The target is a HigB family toxin from the PVC group of bacteria, the toxin half of a type II toxin-antitoxin system, in which a partner antitoxin normally holds the toxin in check. The sequence used here may be one domain of the protein.

Target sequence: MRIIKEAFLVAAGREHPPAARHLEVWRTTVKAAAWRNLVDVRRSYPDTDAVKVRSGRQVLVFNVRRNDYRLIAAAHFNRQIVYTLRFMTHAEYSKDRWKETL

The site is mostly a patch of β-strand, edged by short helical and loop stretches. Its middle is largely nonpolar, with I4, V53, V59, A74, A75, I81, Y83 and L85, while R2, K5, R57 and R79 bring positive charge around it. H76 and N78 add polar groups at one side. The binder is a 65-residue minibinder.

Starting design: MSEDEAEQLGWMFKDMKEDVIEILRERAAESGSEDQEEVERLIRRIRSLSLSDWDELERIFDELE

Here is the predicted structure of the unmutated complex.
Amino acid sequence: MRIIKEAFLVAAGREHPPAARHLEVWRTTVKAAAWRNLVDVRRSYPDTDAVKVRSGRQVLVFNVRRNDYRLIAAAHFNRQIVYTLRFMTHAEYSKDRWKETL
Amino acid sequence: MSEDEAEQLGWMFKDMKEDVIEILRERAAESGSEDQEEVERLIRRIRSLSLSDWDELERIFDELE
Repeated sequence: MRIIKEAFLVAAGREHPPAARHLEVWRTTVKAAAWRNLVDVRRSYPDTDAVKVRSGRQVLVFNVRRNDYRLIAAAHFNRQIVYTLRFMTHAEYSKDRWKETL
Repeated sequence: MSEDEAEQLGWMFKDMKEDVIEILRERAAESGSEDQEEVERLIRRIRSLSLSDWDELERIFDELE
């Protein structure tokens, strides 16, 4: 699948150095993937959640570095696009404030 | 294309417009006043794009990346 924005992942790894190598693995995995639906996503990342945010859109929530971080992305399976949106610690994710700006 | 697929693409199109505009404003902040006017014209062009212009917006994004 195509990742928009790959630069987001680089910036997220710089802000959170312990996640950097895990984000690189995520990038490589997603670029090689041809996911058609959430079932396919969960074969690669079993703990991925589909979450509805304030706008009403659906986003995917990936665990990064086990339980430590959350990567928020949107997917369009027919166009084979993954759009990177947010990256945060588990603690910040649990506050649910990220849902208000999506 | 289904209604759900069209909605998802519409959200991504909005995301990409906002990102391109942000990149353009950041680059203009590093440049002189003449670049500012040209950048604002381009921002107005980007805001006017519809979903049917996806390939044009994606191309602009790729050039800025």

The starting design meets the site with helix 1 and helix 3. On helix 1, E5 hydrogen-bonds to target H76 and N78, Q8 bonds to the backbone of Q58, and L9, W11 and M12 cover H76, R57 and the strand residues around A74 and I81. Further along, D15 pairs with R57, M16 rests on Y83, and D19 pairs with K5. On helix 3, W54 covers I81, F61 covers I4 and K5, and E58 and D62 pair with R2.

Structures and outcomes alike are computed: a model predicts each interface and scores it, and nothing here is measured. Each trial is compared with the best design so far, and a variant replaces that design only if it ranks higher.

Trial 1 makes two swaps on helix 1, L to R at position 9 and M to S at position 16. The pair is predicted to be very harmful, and the starting design stays the best so far. L9 covers target H76 and R79, and M16 packs against Y83 while its backbone hydrogen-bonds there. The model finds no reliable placement for the variant, so its new contacts cannot be read. A likely factor is that R9 brings positive charge towards R79, but the trial does not separate the two swaps.

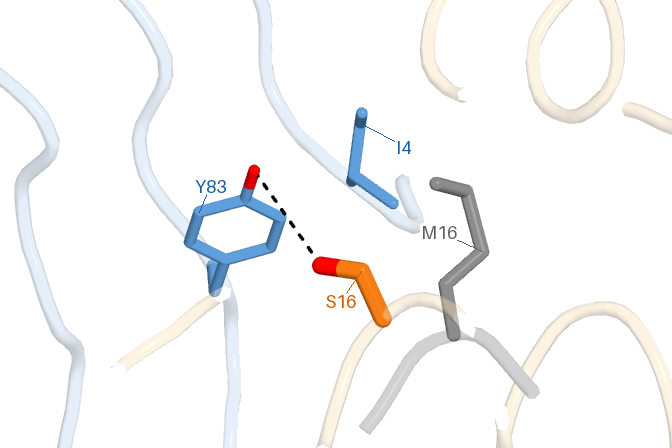
M to S at position 16, with target residues I4 and Y83; the old side chain is gray, the new one orange and the target's residues blue. Only one of the repeated predictions is pictured each time, with dashes for its possible hydrogen bonds; the text counts only contacts that most of the models share.

Trial 2 swaps F to M at position 61, on helix 3. The variant scores far below the best design so far and is not kept. F61 lies against I4 and K5 of the target. M is also nonpolar but lacks the aromatic ring, which may matter here. The predicted pose is too uncertain to show where M61 goes.

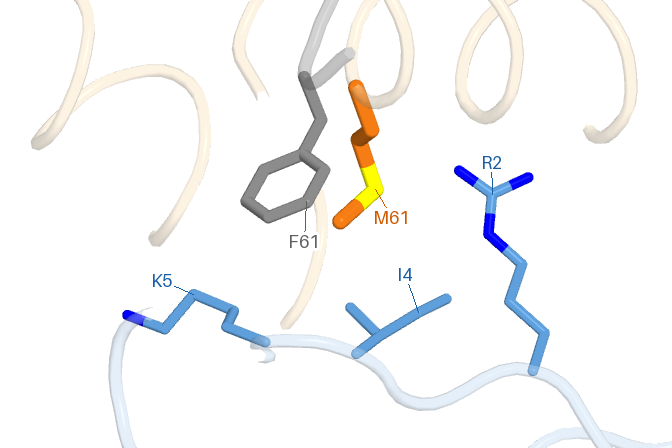
F to M at position 61, with target residues R2, I4 and K5.

Trial 3 swaps D to N at position 19 and E to H at position 58. Together they are predicted to diminish binding severely, so the best design is unchanged. D19 forms a salt bridge with target K5 and a hydrogen bond with Y83, and E58 forms a salt bridge with R2. Neither N nor H carries the negative charge these bridges need, which probably contributes. The variant's own interface is not predicted clearly, and the two losses cannot be weighed separately.

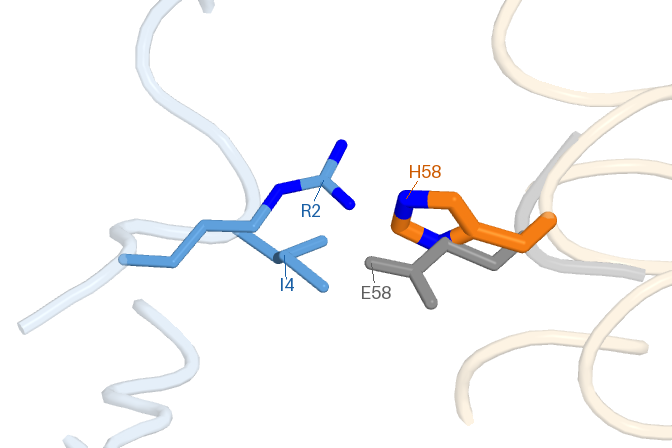
E to H at position 58, laid onto the earlier design's pose, with target residues R2 and I4.

Trial 4 swaps F to Y at position 61 and E to D at position 65, in the loop at the binder's end. The variant ranks lower, and the best design so far holds its place. Y61 still covers I4 and K5, as F61 does. E65 makes only slight contact with target E6 and A7, and the shorter D65 has no lasting contact at all. Elsewhere, E5 no longer packs on N78, and W11 trades S55 for G56. These changes are small, and they do not show which swap matters more.

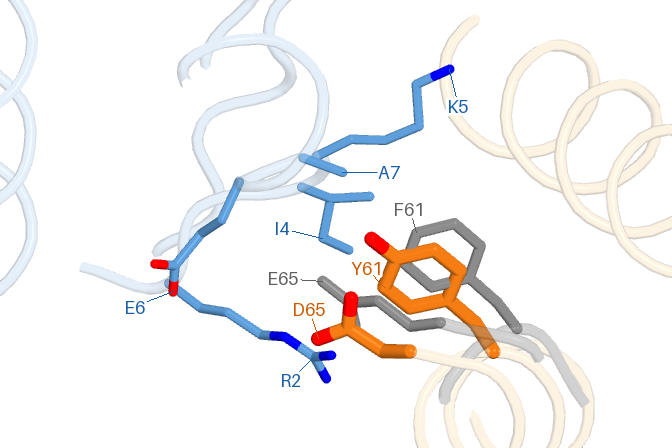
F to Y at position 61 and E to D at position 65, with target residues R2, I4, K5, E6 and A7.

Trial 5 swaps F to D at position 61. It is predicted to be very harmful, and the design is not carried forward. The original ring covers I4 and K5. D is small and charged, so it could in principle attract K5, but it offers I4 no nonpolar surface, a plausible reason for the drop. No dependable pose emerges to test that idea.

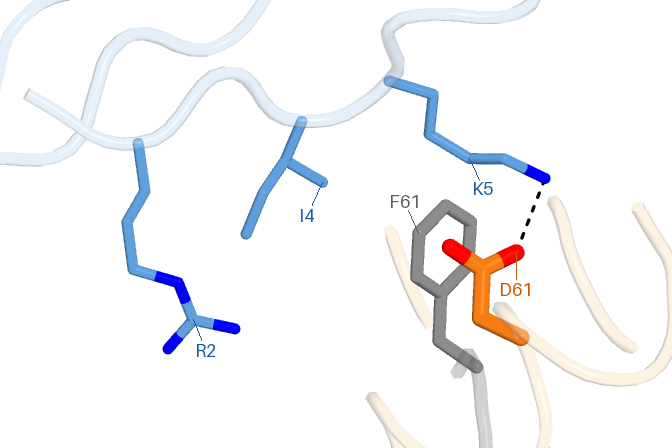
F to D at position 61, with target residues R2, I4 and K5.

Trial 6 swaps Q to Y at position 8 and E to P at position 18, both on helix 1. The variant ranks far lower, leaving the best design as it was. Q8's side chain hydrogen-bonds to the backbone of target Q58, while E18 has no lasting contact with the target. P is known to disrupt helices, so E18P may harm the binder's own fold. The model does not place the variant with any certainty, and Q8Y cannot be judged alone.

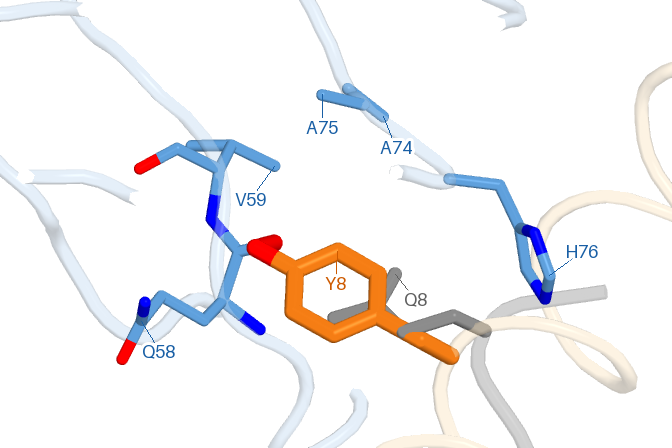
Q to Y at position 8, with target residues Q58, V59, A74, A75 and H76.

Trial 7 combines Q to E at position 8 with F to Y at position 61. This pair scores far below the best design so far and is dropped. Before the swaps, Q8 bonds to the backbone of Q58, and F61 covers I4 and K5. E8 is close in size to Q8 but adds a negative charge, and Y61 adds a hydroxyl to the ring. The contacts do not explain so large a fall, because the variant has no trustworthy pose.

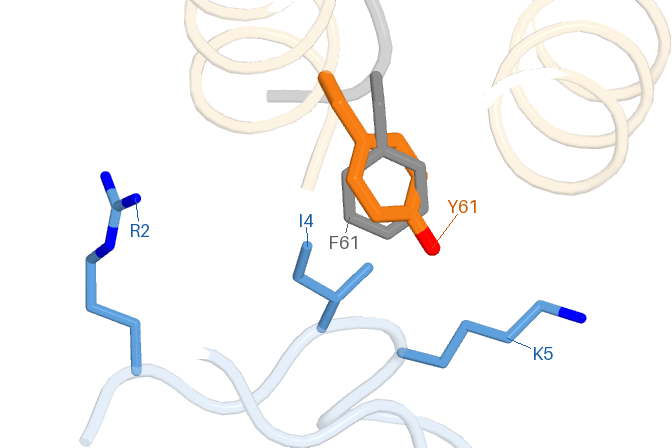
F to Y at position 61, with target residues R2, I4 and K5.

Trial 8 swaps E to D at position 5, near the start of helix 1. The swap is predicted to be harmless: it scores level with the best design so far, which is kept. The backbone at this position hydrogen-bonds to target H76 in both designs. E5's side chain also bonds to N78, and D5's bonds to both H76 and N78 and packs on both. The shorter acid therefore keeps the contacts, though the added ones bring no predicted gain here.

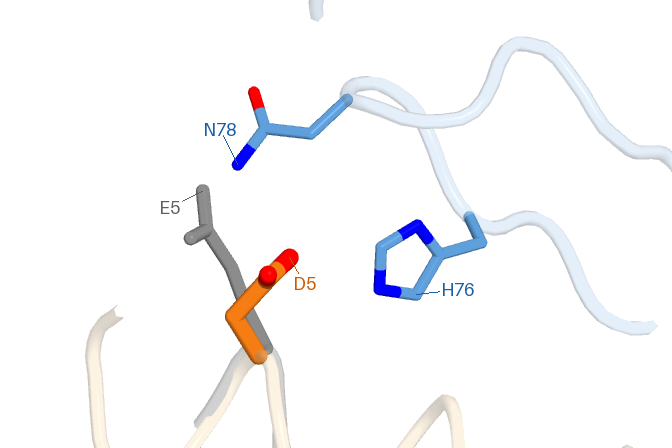
E to D at position 5, with target residues H76 and N78.

Trial 9 swaps D to L at position 15 and W to F at position 54. The pair is predicted to boost binding, and this variant becomes the best design so far. L15 gives up D15's salt bridge with R57 but keeps the backbone hydrogen bond to Y83 and the packing there. F54 still covers I81 and now reaches R79 too. Q8 gains a hydrogen bond to the backbone of A75. A nonpolar side chain probably suits the ground beside Y83, but the gain belongs to the pair.

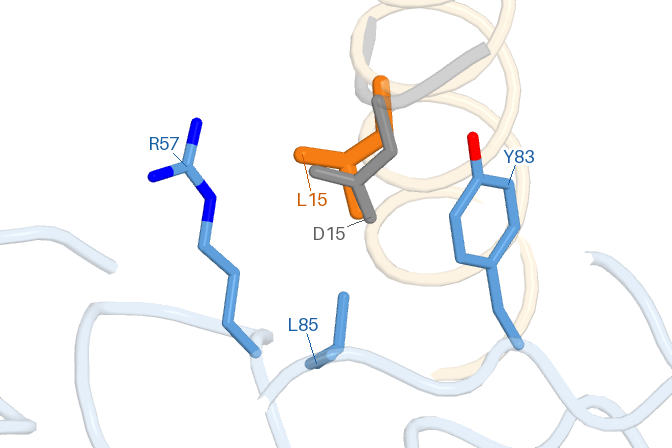
D to L at position 15, with target residues R57, Y83 and L85.

Trial 10, built on that design, swaps W to H at position 11 and F to I at position 54. The variant ranks far lower and is set aside. W11 spreads over R57, V59, A74 and L85 of the target, and F54 covers R79 and I81. Both swaps remove a large aromatic side chain, H being smaller and more polar and I having no ring, so lost coverage is a fair inference. The model gives no firm pose for the variant.

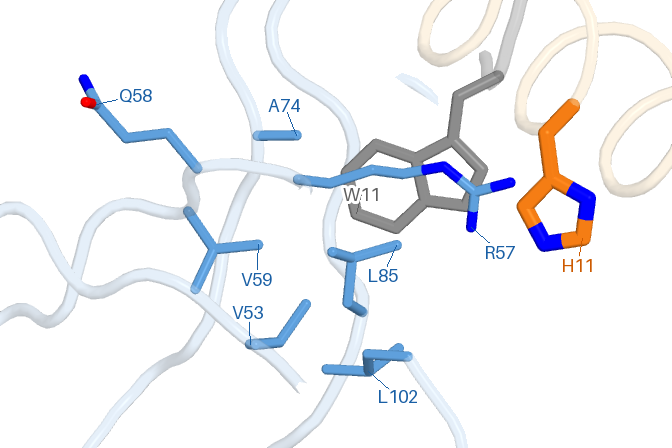
W to H at position 11, with target residues V53, R57, Q58, V59, A74, L85 and L102.

Trial 11 returns to E to D at position 5, now joined by A to R at position 29. Together they are predicted to be helpful, and the result is carried forward as the best design so far. D5 hydrogen-bonds to H76 and N78 and packs on both, much as in trial 8. R29 has no lasting contact with the target. D4 gains a salt bridge with R57, and Q8 gains a hydrogen bond to it, while D62 loses its bridge to R2. Since E5D alone scored level on an earlier design, the source of the gain stays open.

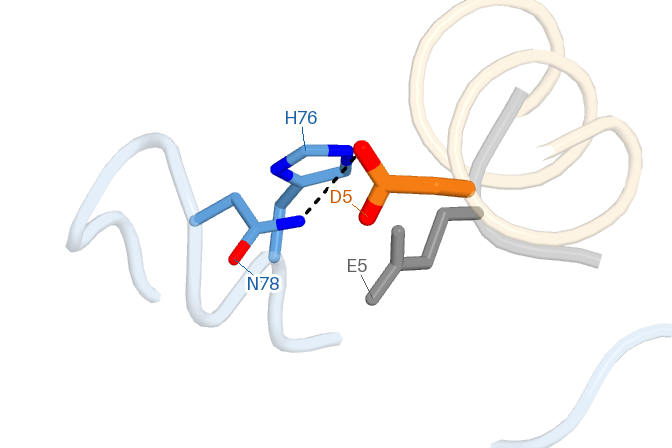
E to D at position 5, with target residues H76 and N78.

Trial 12 swaps E to Q at position 65. This single swap scores above the best design so far and takes its place. E65 packs on K5 and A7 and hydrogen-bonds to the backbone of K5 and E6. Q65 keeps the packing and bonds to the backbone of A7 instead. Removing a negative charge close to target E6 may help, and Q can still hydrogen-bond.

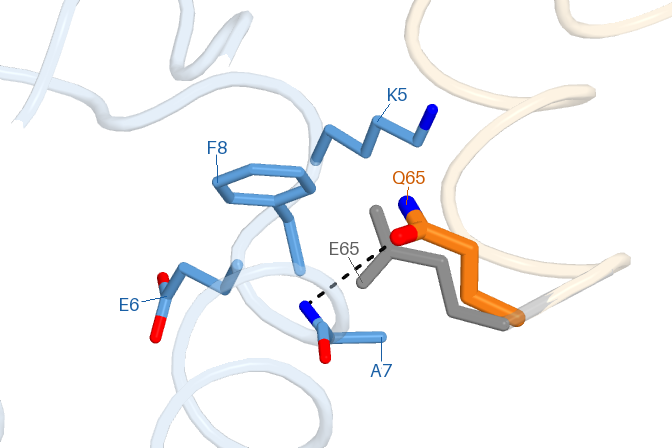
E to Q at position 65, with target residues K5, E6, A7 and F8.

Trial 13 swaps M to L at position 12. It makes almost no predicted difference, so the best design is not replaced. M12 covers A74, A75, H76, I81 and Y83, while L12 keeps A74, I81 and Y83. W11 gains contact with L85, but D4 loses its salt bridge with R57, and K14 comes near that same positive residue. Both side chains are nonpolar and similar in size, which fits the even result.

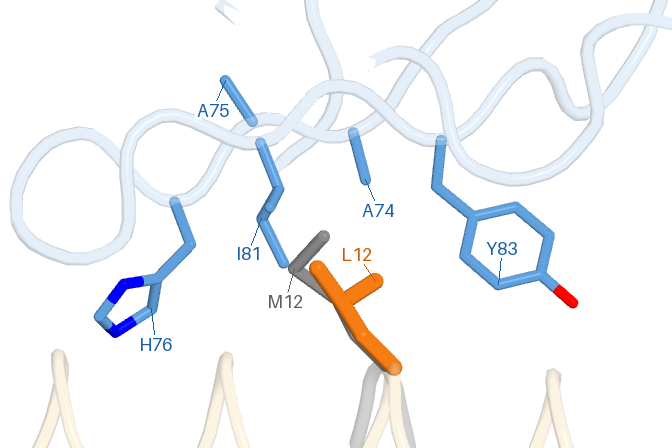
M to L at position 12, with target residues A74, A75, H76, I81 and Y83.

Trial 14 swaps W to Y at position 11 and F to D at position 54. The pair is predicted to be very harmful and is not kept. W11 covers V53, S55, R57, V59, A74 and L102 and hydrogen-bonds to S55. Y11 holds only S55, R57 and L102, without that bond. F54 covers I4 and I81, whereas D54 has no lasting contact. Trading nonpolar coverage for a smaller ring and a charge probably accounts for much of the fall, in shares that cannot be told apart.

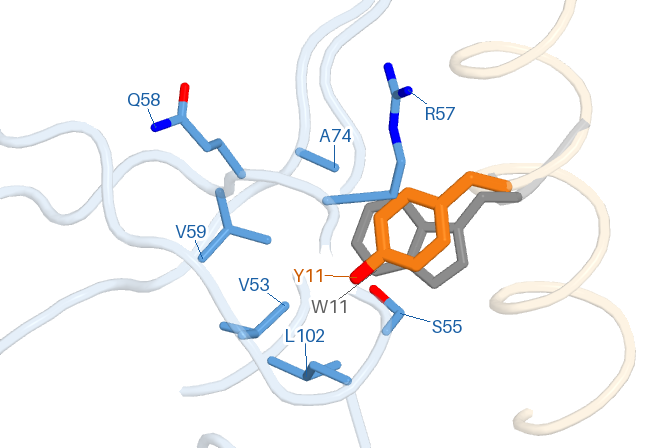
W to Y at position 11, with target residues V53, S55, R57, Q58, V59, A74 and L102.

Trial 15 swaps D to K at position 4. The variant is predicted to diminish binding, and the best design so far stands. D4 forms a salt bridge with R57, and its backbone hydrogen-bonds to the same residue. K4 keeps neither, and Q8 also loses its bond to R57. Like charges repel, so K is a poor match for this arginine.

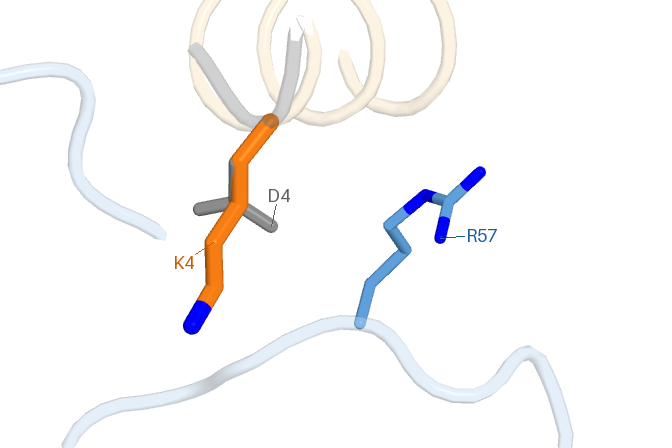
D to K at position 4, with target residue R57.

Trial 16 swaps F to E at position 61. It ranks lower and is not carried forward. F61 covers I4, K5 and Y83, but E61 keeps only K5. The backbone bonds from L15 and M16 to Y83 go as well, as does D55's salt bridge with R79. Attraction to K5 apparently does not make up for the lost nonpolar contact.

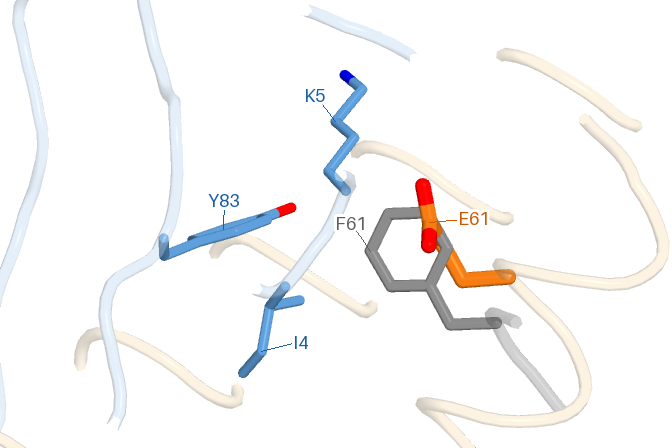
F to E at position 61, with target residues I4, K5 and Y83.

Trial 17 swaps E to F at position 7 and L to H at position 15. Together they score far below the best design so far, which remains in place. E7 has a salt bridge with R57, and F7 only brushes that residue. L15 packs on Y83 and L85 with a backbone bond to Y83; H15 leaves Y83 and sits on L85 and L102. One swap removes a useful charge and the other a nonpolar side chain, and either could be responsible.

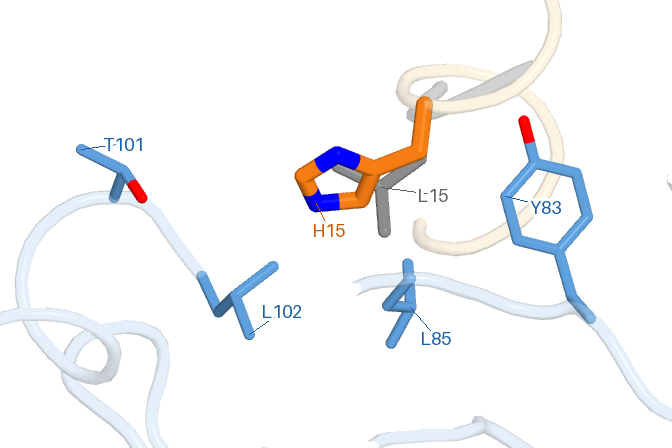
L to H at position 15, with target residues Y83, L85, T101 and L102.

Trial 18 swaps Q to M at position 65. The swap is predicted to be harmful, so Q65 stays. M65 still packs on K5 and A7 but cannot make Q65's hydrogen bond to the backbone of A7. D19 also stops packing on K5, and D55 loses its bridge to R79. The missing polar group is the simplest explanation.

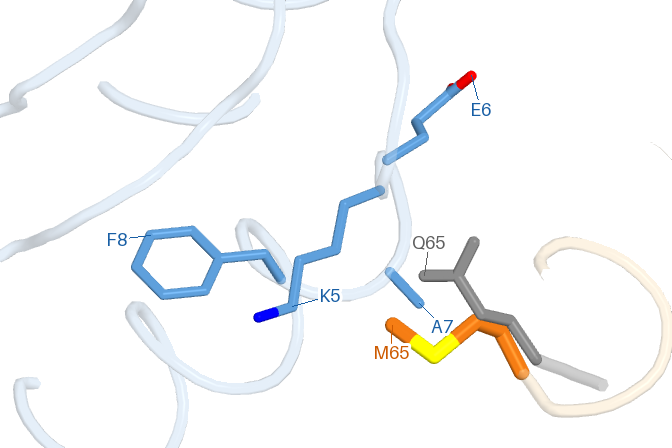
Q to M at position 65, with target residues K5, E6, A7 and F8.

Trial 19 swaps D to T at position 5. The variant scores below the best design so far and is not adopted. D5 hydrogen-bonds to H76 and N78 and packs on both, while T5 only grazes H76. D4 and E7 both lose their salt bridges with R57, though D4 picks up contact with F77. T is uncharged and makes none of D5's bonds here, which probably counts against it.

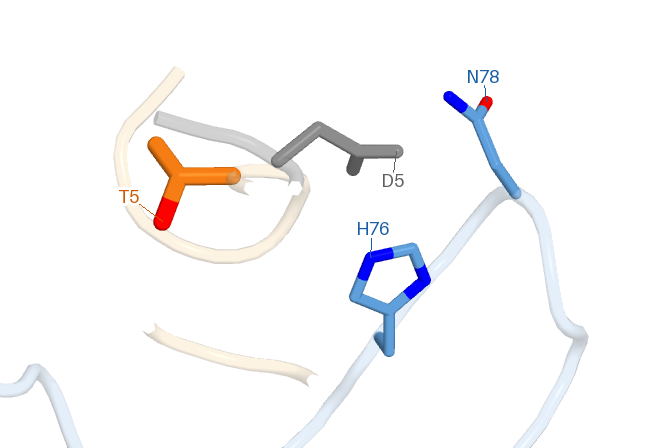
D to T at position 5, with target residues H76 and N78.

The best design overall is therefore the one from trial 12, which carries D5, L15, R29, F54 and Q65 and scores far above the starting design.

Final design: MSEDDAEQLGWMFKLMKEDVIEILRERARESGSEDQEEVERLIRRIRSLSLSDFDELERIFDELQ

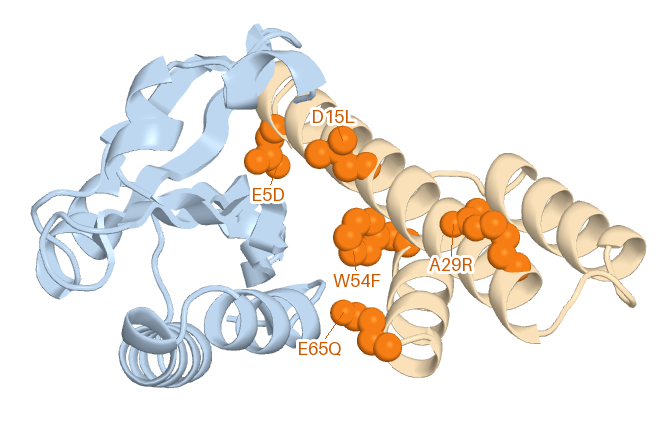
The whole final complex, with the target pale blue, the binder pale orange and the side chains that differ from the start shown as orange spheres.

The predictions favor a binder that covers the middle of this site with nonpolar side chains and meets its rim with acids. Position 61 gives the clearest lesson: F outranks M, D and E in single swaps, and Y does poorly in both pairs that include it. W at 11 and F at 54 also look worth keeping, though their replacements were only tried together. L at 15 arrives in a helpful pair, and H there falls in a harmful one. At position 12, M and L serve about equally well.

Around the rim, D4 and E7 suit R57, D19 suits K5, and E58 suits R2. Only D4 is tested alone, where reversing its charge is harmful. At position 5, an acid that reaches H76 and N78 is favored over T, with D and E level when compared directly. Position 65 calls for a neutral side chain that can still hydrogen-bond, as Q ranks above both E and M.

The things to avoid are charge in place of F61, positive charge facing R57, and the loss of broad aromatic cover over the strands. R29 touches nothing on the target, so its part in the gain is unexplained.